The target was a blue (type 1) copper domain-containing protein from Bacteroidota: MKKYSALIIIIITSLFACTNNSNGFEKNQDKIYEPASLEASTPIDTRDTITVIASGANMSEMQFDTKLIKVPAQKQITIKLVNESTDATMPHNFVVIKNGTANDVGQAGYKHLDNAYVSPQDENVFGHTPLAQINETVYLTFTTPNAGEHQFICSYPGHWGMMKGIFITE

The starting binder was a nanobody, numbered here sequentially along its chain: QVQLVESGGGLVQPGGSLRLSCVASGFTDDIYVMNWFRQAPGKEREFVAGVLWIDGKTYYADSVKGRFTVSRDDAKNTVYLQMNSLKPEDTGVYYCKRYDSDRDEFLWGQGTQVTVSS

A model of the two together, with the target as the first chain:
Amino acid sequence: MKKYSALIIIIITSLFACTNNSNGFEKNQDKIYEPASLEASTPIDTRDTITVIASGANMSEMQFDTKLIKVPAQKQITIKLVNESTDATMPHNFVVIKNGTANDVGQAGYKHLDNAYVSPQDENVFGHTPLAQINETVYLTFTTPNAGEHQFICSYPGHWGMMKGIFITE
Amino acid sequence: QVQLVESGGGLVQPGGSLRLSCVASGFTDDIYVMNWFRQAPGKEREFVAGVLWIDGKTYYADSVKGRFTVSRDDAKNTVYLQMNSLKPEDTGVYYCKRYDSDRDEFLWGQGTQVTVSS
Repeated sequence: MKKYSALIIIIITSLFACTNNSNGFEKNQDKIYEPASLEASTPIDTRDTITVIASGANMSEMQFDTKLIKVPAQKQITIKLVNESTDATMPHNFVVIKNGTANDVGQAGYKHLDNAYVSPQDENVFGHTPLAQINETVYLTFTTPNAGEHQFICSYPGHWGMMKGIFITE
Repeated sequence: QVQLVESGGGLVQPGGSLRLSCVASGFTDDIYVMNWFRQAPGKEREFVAGVLWIDGKTYYADSVKGRFTVSRDDAKNTVYLQMNSLKPEDTGVYYCKRYDSDRDEFLWGQGTQVTVSS
């Protein structure tokens, strides 16, 4: 069983597409928020290497292939990011961050193209890949943070509203 | 506090042109993409074009590339969509969309109707 296909917890994107407009705001429906019960019921992924696929040809389709990663705390792992996007305007990275800091990390990283759009020594960042151009594969090897709920994003300018997920360590 | 307001829609013949506007207010971030989406009757909303506000970098769906141009006016907090060589397939309600980091939600405008009819 392929690990990411068995764990495609991106179950129902169409559910939020049918949400009636309540005054022009909608949840980030291009990224399904994982309910707390799904987070609790997801088994810990103990593999040394976790593959994440970025895809999509435009601002509507860009996504990671998962919204939830659950791994052991304080373990050295490798994130393998494969950029399968089909448009050269869609480079991506994978940035593991403190919960609730996506906008701070993304805004701070804008001037830092030479560091994959991550501000050097950003205290909100646990680790990041280099920037993957289309059809590239990049890697992050790091020790996962202390047990808790964290986040992952793409910090390429303008992407972290769409490209984010929950990074749990236990 | 935050708002997006579209205008400039209308009825136009094939081959014609329209210019849409999206006025944004209440936002403070510079690093965001202002997007145009459209929705034809009975279909899903689809991406049309976008601009990264801070530097003006633009993005286009393949179906509109070369015909549509997105631009911005910093002084007016306004994004424009210039639509040329319009086709009946361009008919729909056009929305602007932007991420609101304070709510972790996307804000949509109310939309403006574009009808391309012979």

The site lay mostly in target loops, around residues 22–28, 57–62, 87–90 and 156–162, with a helix contributing N103, Q107 and Y110 and a strand contributing K164. Every structure and outcome here was computed, and none was confirmed by experiment. Each variant was built from the best design so far, the parent sequence.

Introduced into CDR3, D100E gave a greatly compromised predicted affinity. Both acids packed against target F25, while binder F47 lost target M59 and binder K57 gained target T89. These small changes did not explain the drop.

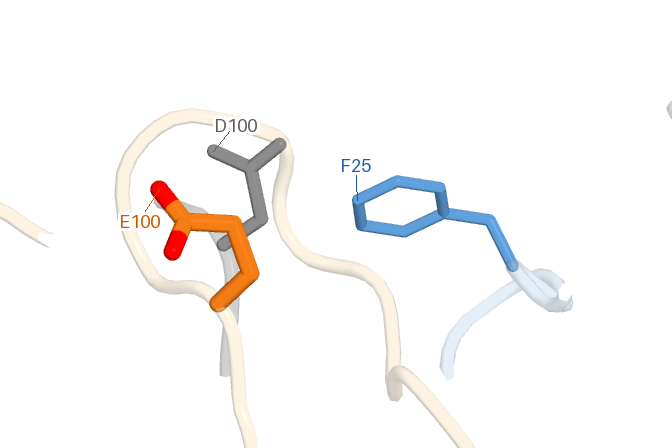
D100E beside target F25, with the old side chain gray, the new one orange and target residues blue. Dashes in these pictures mark polar contacts in a single prediction; the text counts only contacts that most of the models share.

In terms of predicted binding, N35L with L52Y and L107Y was a large step backward. In the parent sequence, N35 had grazed target M59, L52 had rested on target P157, and L107 on target G24 and F25. The variant could not be placed reliably, and no single mutation could be blamed.

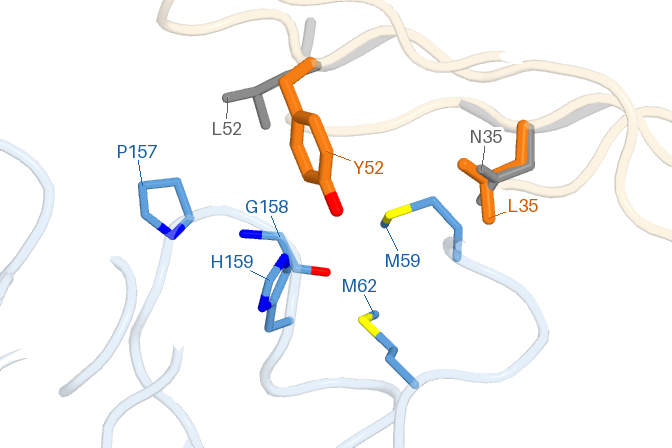
L52Y and N35L laid onto the earlier pose, near target M59 and P157.

In the I31L, L52Y, Y59Q variant, modelled recognition of the target was greatly improved, and the pose shifted. In CDR1, L31 kept the packing on target Q107, Y110 and W160, but gave up P157 and a backbone hydrogen bond to Q107. In CDR2, Y52 left target P157 to lie against M59, T89, Y156 and H159, hydrogen bonding to H159 and the T89 backbone. Binder Y59 had only packed, on target M59, T89 and M90, whereas Q59 hydrogen bonded to target D87 and the backbone of A57 and M59. Satisfying these polar groups probably helped, though the credit could not be divided. This became the parent sequence.

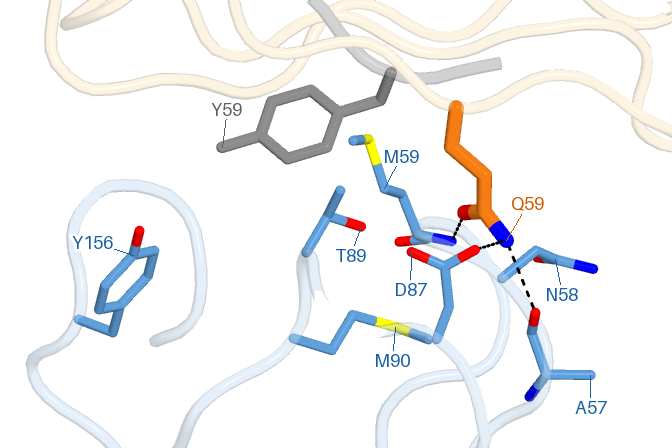
Y59Q among target A57, N58, M59 and D87.

With L107Y in place, the target was predicted to be engaged far worse. The leucine had packed on target F25, but the tyrosine found no lasting partner, and binder V2 and R103 lost F25 too. The larger ring may have unsettled this cluster, and perhaps contributed to the earlier result with N35L and L52Y.

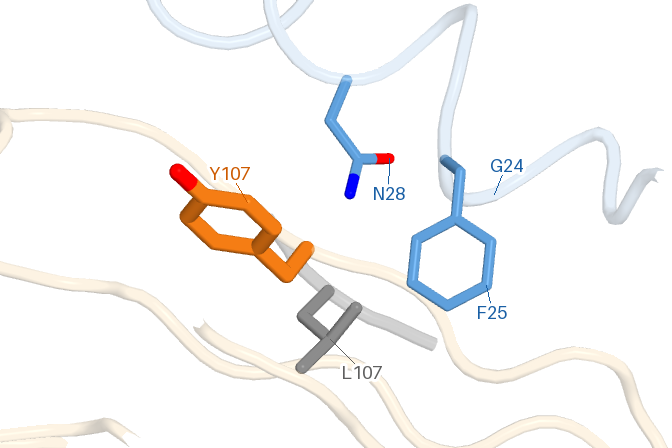
L107Y near target G24, F25 and N28.

The L31I, Y52L, R103E variant was computed to be much the weaker binder. I31 regained target P157, but L52 kept only target Y156 and made no hydrogen bonds, while E103 lost the arginine's contact with target F25. The pose moved, and binder F106 lost its backbone bond to target E26. Retaining Q59 was not enough to offset these changes.

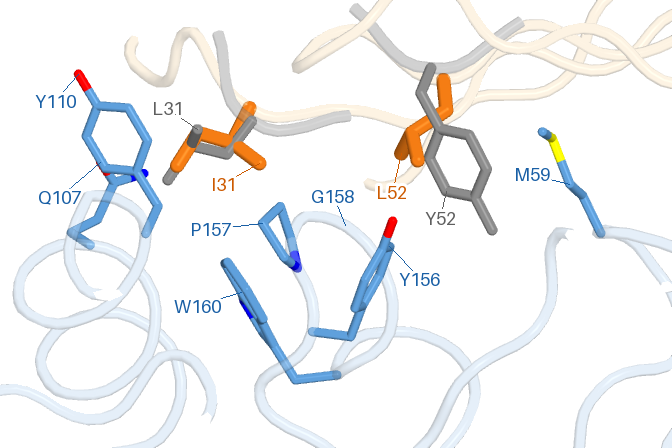
L31I and Y52L with target Y110, Y156, P157 and W160.

Introduced into CDR3, D104H sharply lowered the predicted affinity. The aspartate had formed a salt bridge with target K164, which the largely neutral histidine only brushed. Binder contacts with target F25 and E26 also slipped, suggesting that the charge pair helped hold the loop in place.

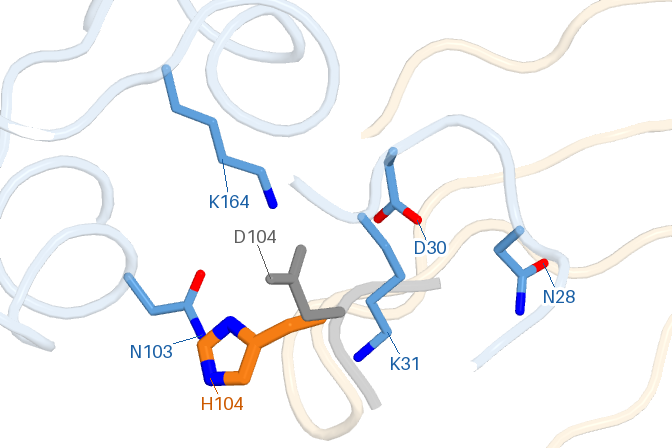
D104H near target K31, N103 and K164.

For expected binding, Y52W with F106S and L107Y was a major setback, and no dependable pose emerged. The mutations removed the hydroxyl of Y52, the F106 ring that had covered target N28, G161 and M162, and the leucine on target F25. L107Y had already been costly alone, so the other effects stayed uncertain.

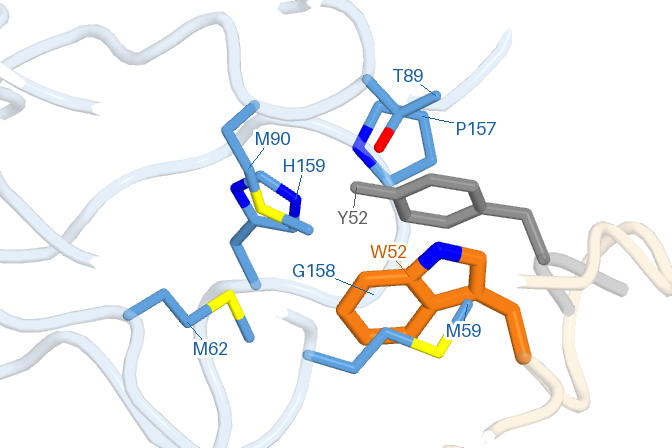
Y52W with target M59, T89 and H159.

In the K57R, Y99F, R103L variant, predicted recognition was far poorer than in the parent sequence. R57 hydrogen bonded to target Y156, which the lysine had scarcely reached. F99 still packed on target G161 but lacked the hydroxyl that had bonded to K164, and L103 lost target F25. Those losses may have outweighed the new bond.

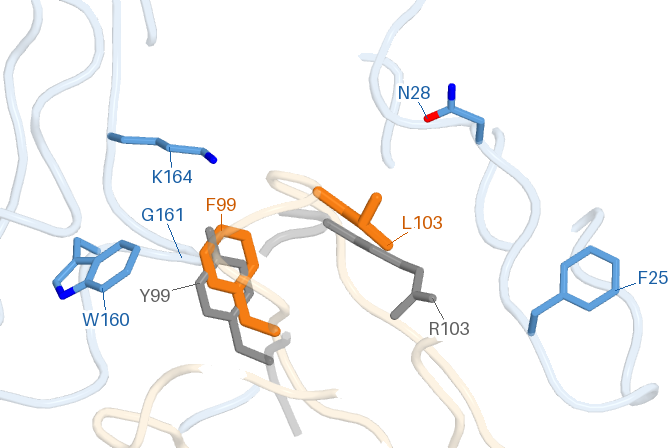
Y99F and R103L with target F25, G161 and K164.

With N35I, K57M and Q59S in place, the target was engaged worse in the model. I35 packed on target M59 and S60, which the asparagine had only skimmed, and M57 settled on target T89. The short S59 kept a hydrogen bond to target D87 but lost those to the A57 and M59 backbone, one possible source of the decline.

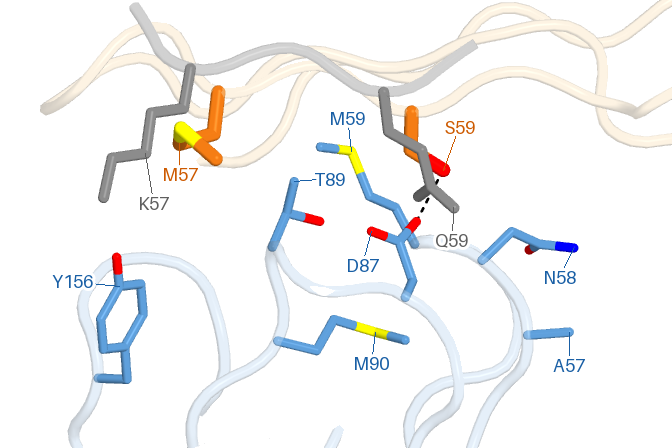
Q59S and K57M with target A57, M59, D87 and T89.

The Q59N variant was predicted to be neither clearly stronger nor weaker, and the parent sequence was kept. The shorter amide still hydrogen bonded to target D87 and the M59 backbone. The lost bond to target A57 therefore seemed dispensable.

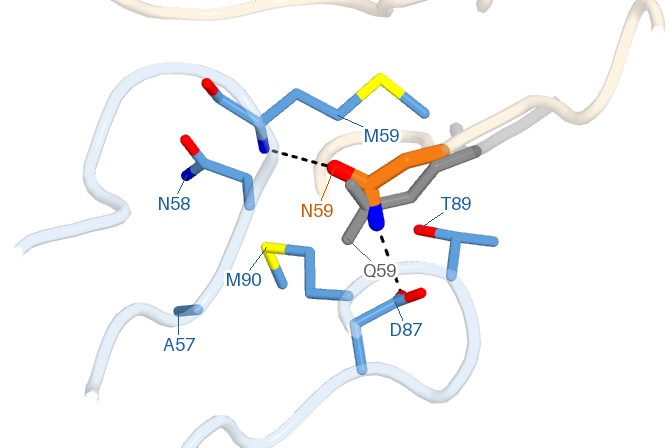
Q59N with target A57, M59 and D87.

Introduced into CDR1, N35L gave an improved predicted affinity. Where the polar asparagine had made only glancing contact, leucine packed on target M59 and S60. A nonpolar neighbor probably suited the methionine, and the gain came despite binder W108 losing its backbone bond to target G24. This became the new parent sequence.

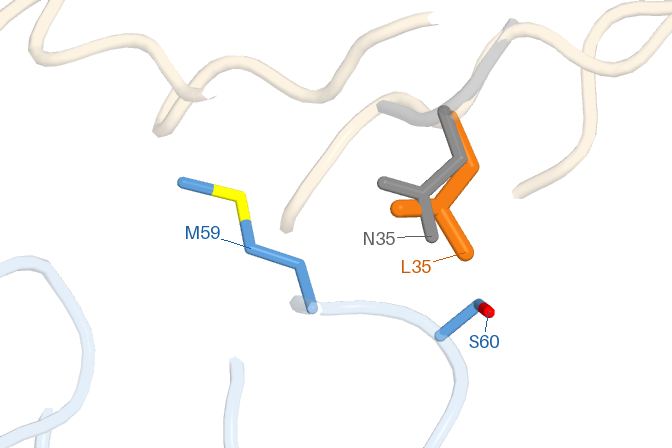
N35L beside target M59 and S60, with the old binder laid onto the new pose.

In terms of computed binding, L31Y was a long step backward. The tyrosine retained target Q107 and W160 but lost the leucine's packing on Y110. A flat, bulky ring may have fitted poorly between the target's helix and loop.

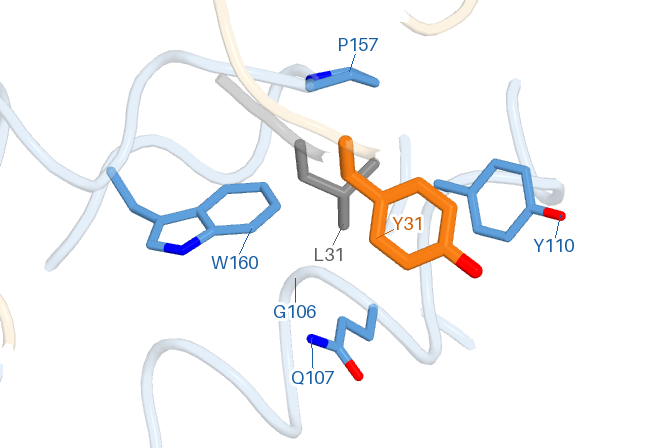
L31Y among target Q107, Y110 and W160.

In the Y52M variant, modelled recognition was much poorer. Methionine touched only target P157, giving up the tyrosine's broad packing and its hydrogen bonds to target T89 and H159. This single mutation suggested that hydrophobicity was no substitute for a ring with a polar tip.

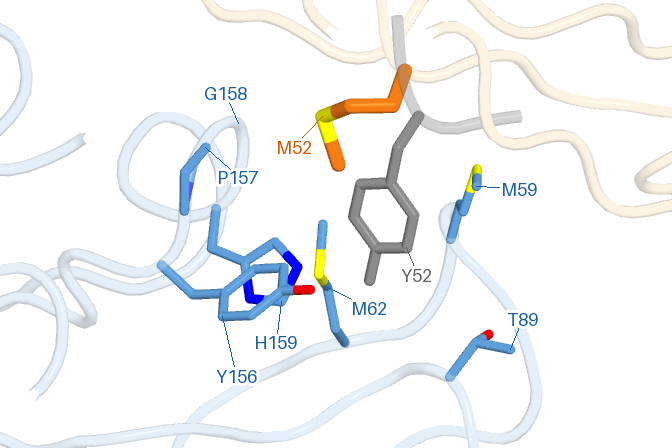
Y52M with target T89, Y156, P157 and H159.

With L31S, Q59F and K97N in place, predicted engagement was far worse, and the binder found no convincing position. The mutations took away the leucine against the target helix, the amide bonded to target D87, and the lysine's salt bridge with target E26. Any of these could have mattered.

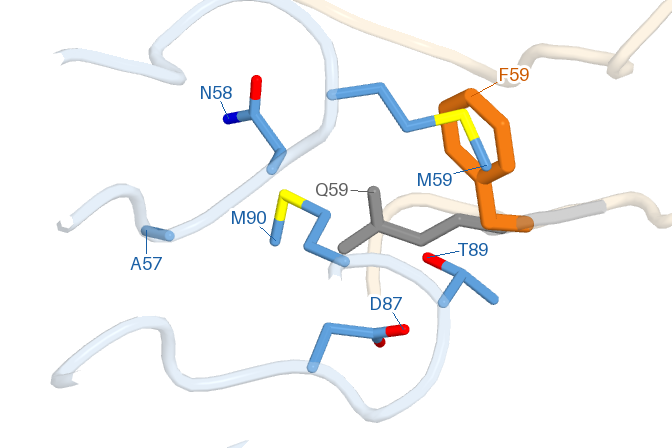
Q59F laid onto the earlier pose, near target A57, M59 and D87.

The K57R variant was expected to be the weaker binder. Arginine again turned a faint contact with target Y156 into packing and a hydrogen bond, and binder L31 gained a backbone bond to target G158. The contacts did not account for the decline.

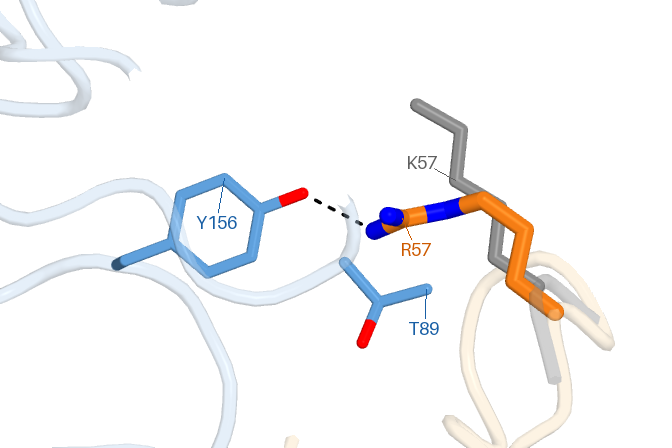
K57R with target T89 and Y156.

Introduced together, D29K, Y99R and L107W severely compromised the predicted affinity and left no trustworthy pose. D29 had only grazed target Q107, and L107 had no stable contact in this parent sequence. Y99, however, had packed on target G161 and bonded to K164. An arginine there might have repelled that lysine, though its effect was not isolated.

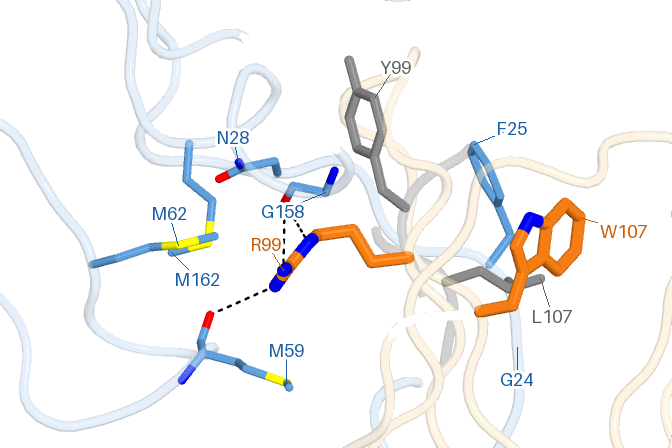
Y99R and L107W with target F25, N28, G158 and M162.

The best design overall carried I31L, N35L, L52Y and Y59Q: QVQLVESGGGLVQPGGSLRLSCVASGFTDDLYVMLWFRQAPGKEREFVAGVYWIDGKTQYADSVKGRFTVSRDDAKNTVYLQMNSLKPEDTGVYYCKRYDSDRDEFLWGQGTQVTVSS

It was predicted to bind far better than the starting nanobody, with a confidently modelled interface.

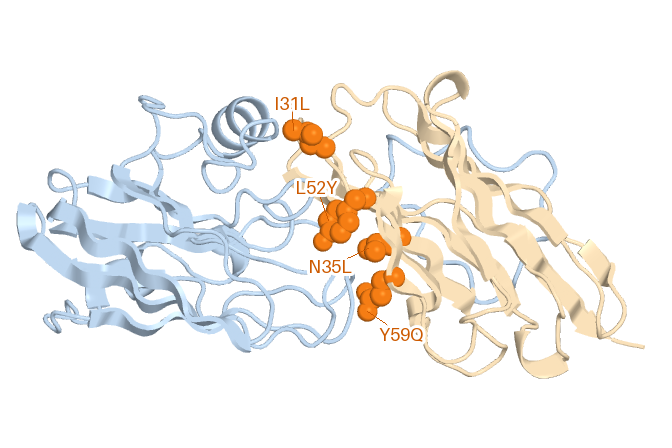
The final complex, with the target pale blue, the binder pale orange and side chains that differ from the start as orange spheres.

For this target, the predictions favored a mixture of packing and well-placed polar groups. In CDR2, they favored tyrosine at binder position 52, reaching target T89 and H159, and an amide at 59, either glutamine or asparagine, bonding to target D87 and the M59 backbone. In CDR1, they favored leucine at 35 against target M59 and S60, and leucine over tyrosine at 31 against target Q107, Y110 and W160. In CDR3, they favored aspartate at 104 opposite target K164. Binder K97, Y99 and F106 also carried the interface, though they were changed only alongside other residues.

The substitutions to avoid, by these predictions, were methionine at 52, histidine at 104, arginine at 57, and the enlargements D100E and L107Y near target F25. As K57R showed, an added hydrogen bond did not guarantee better predicted binding.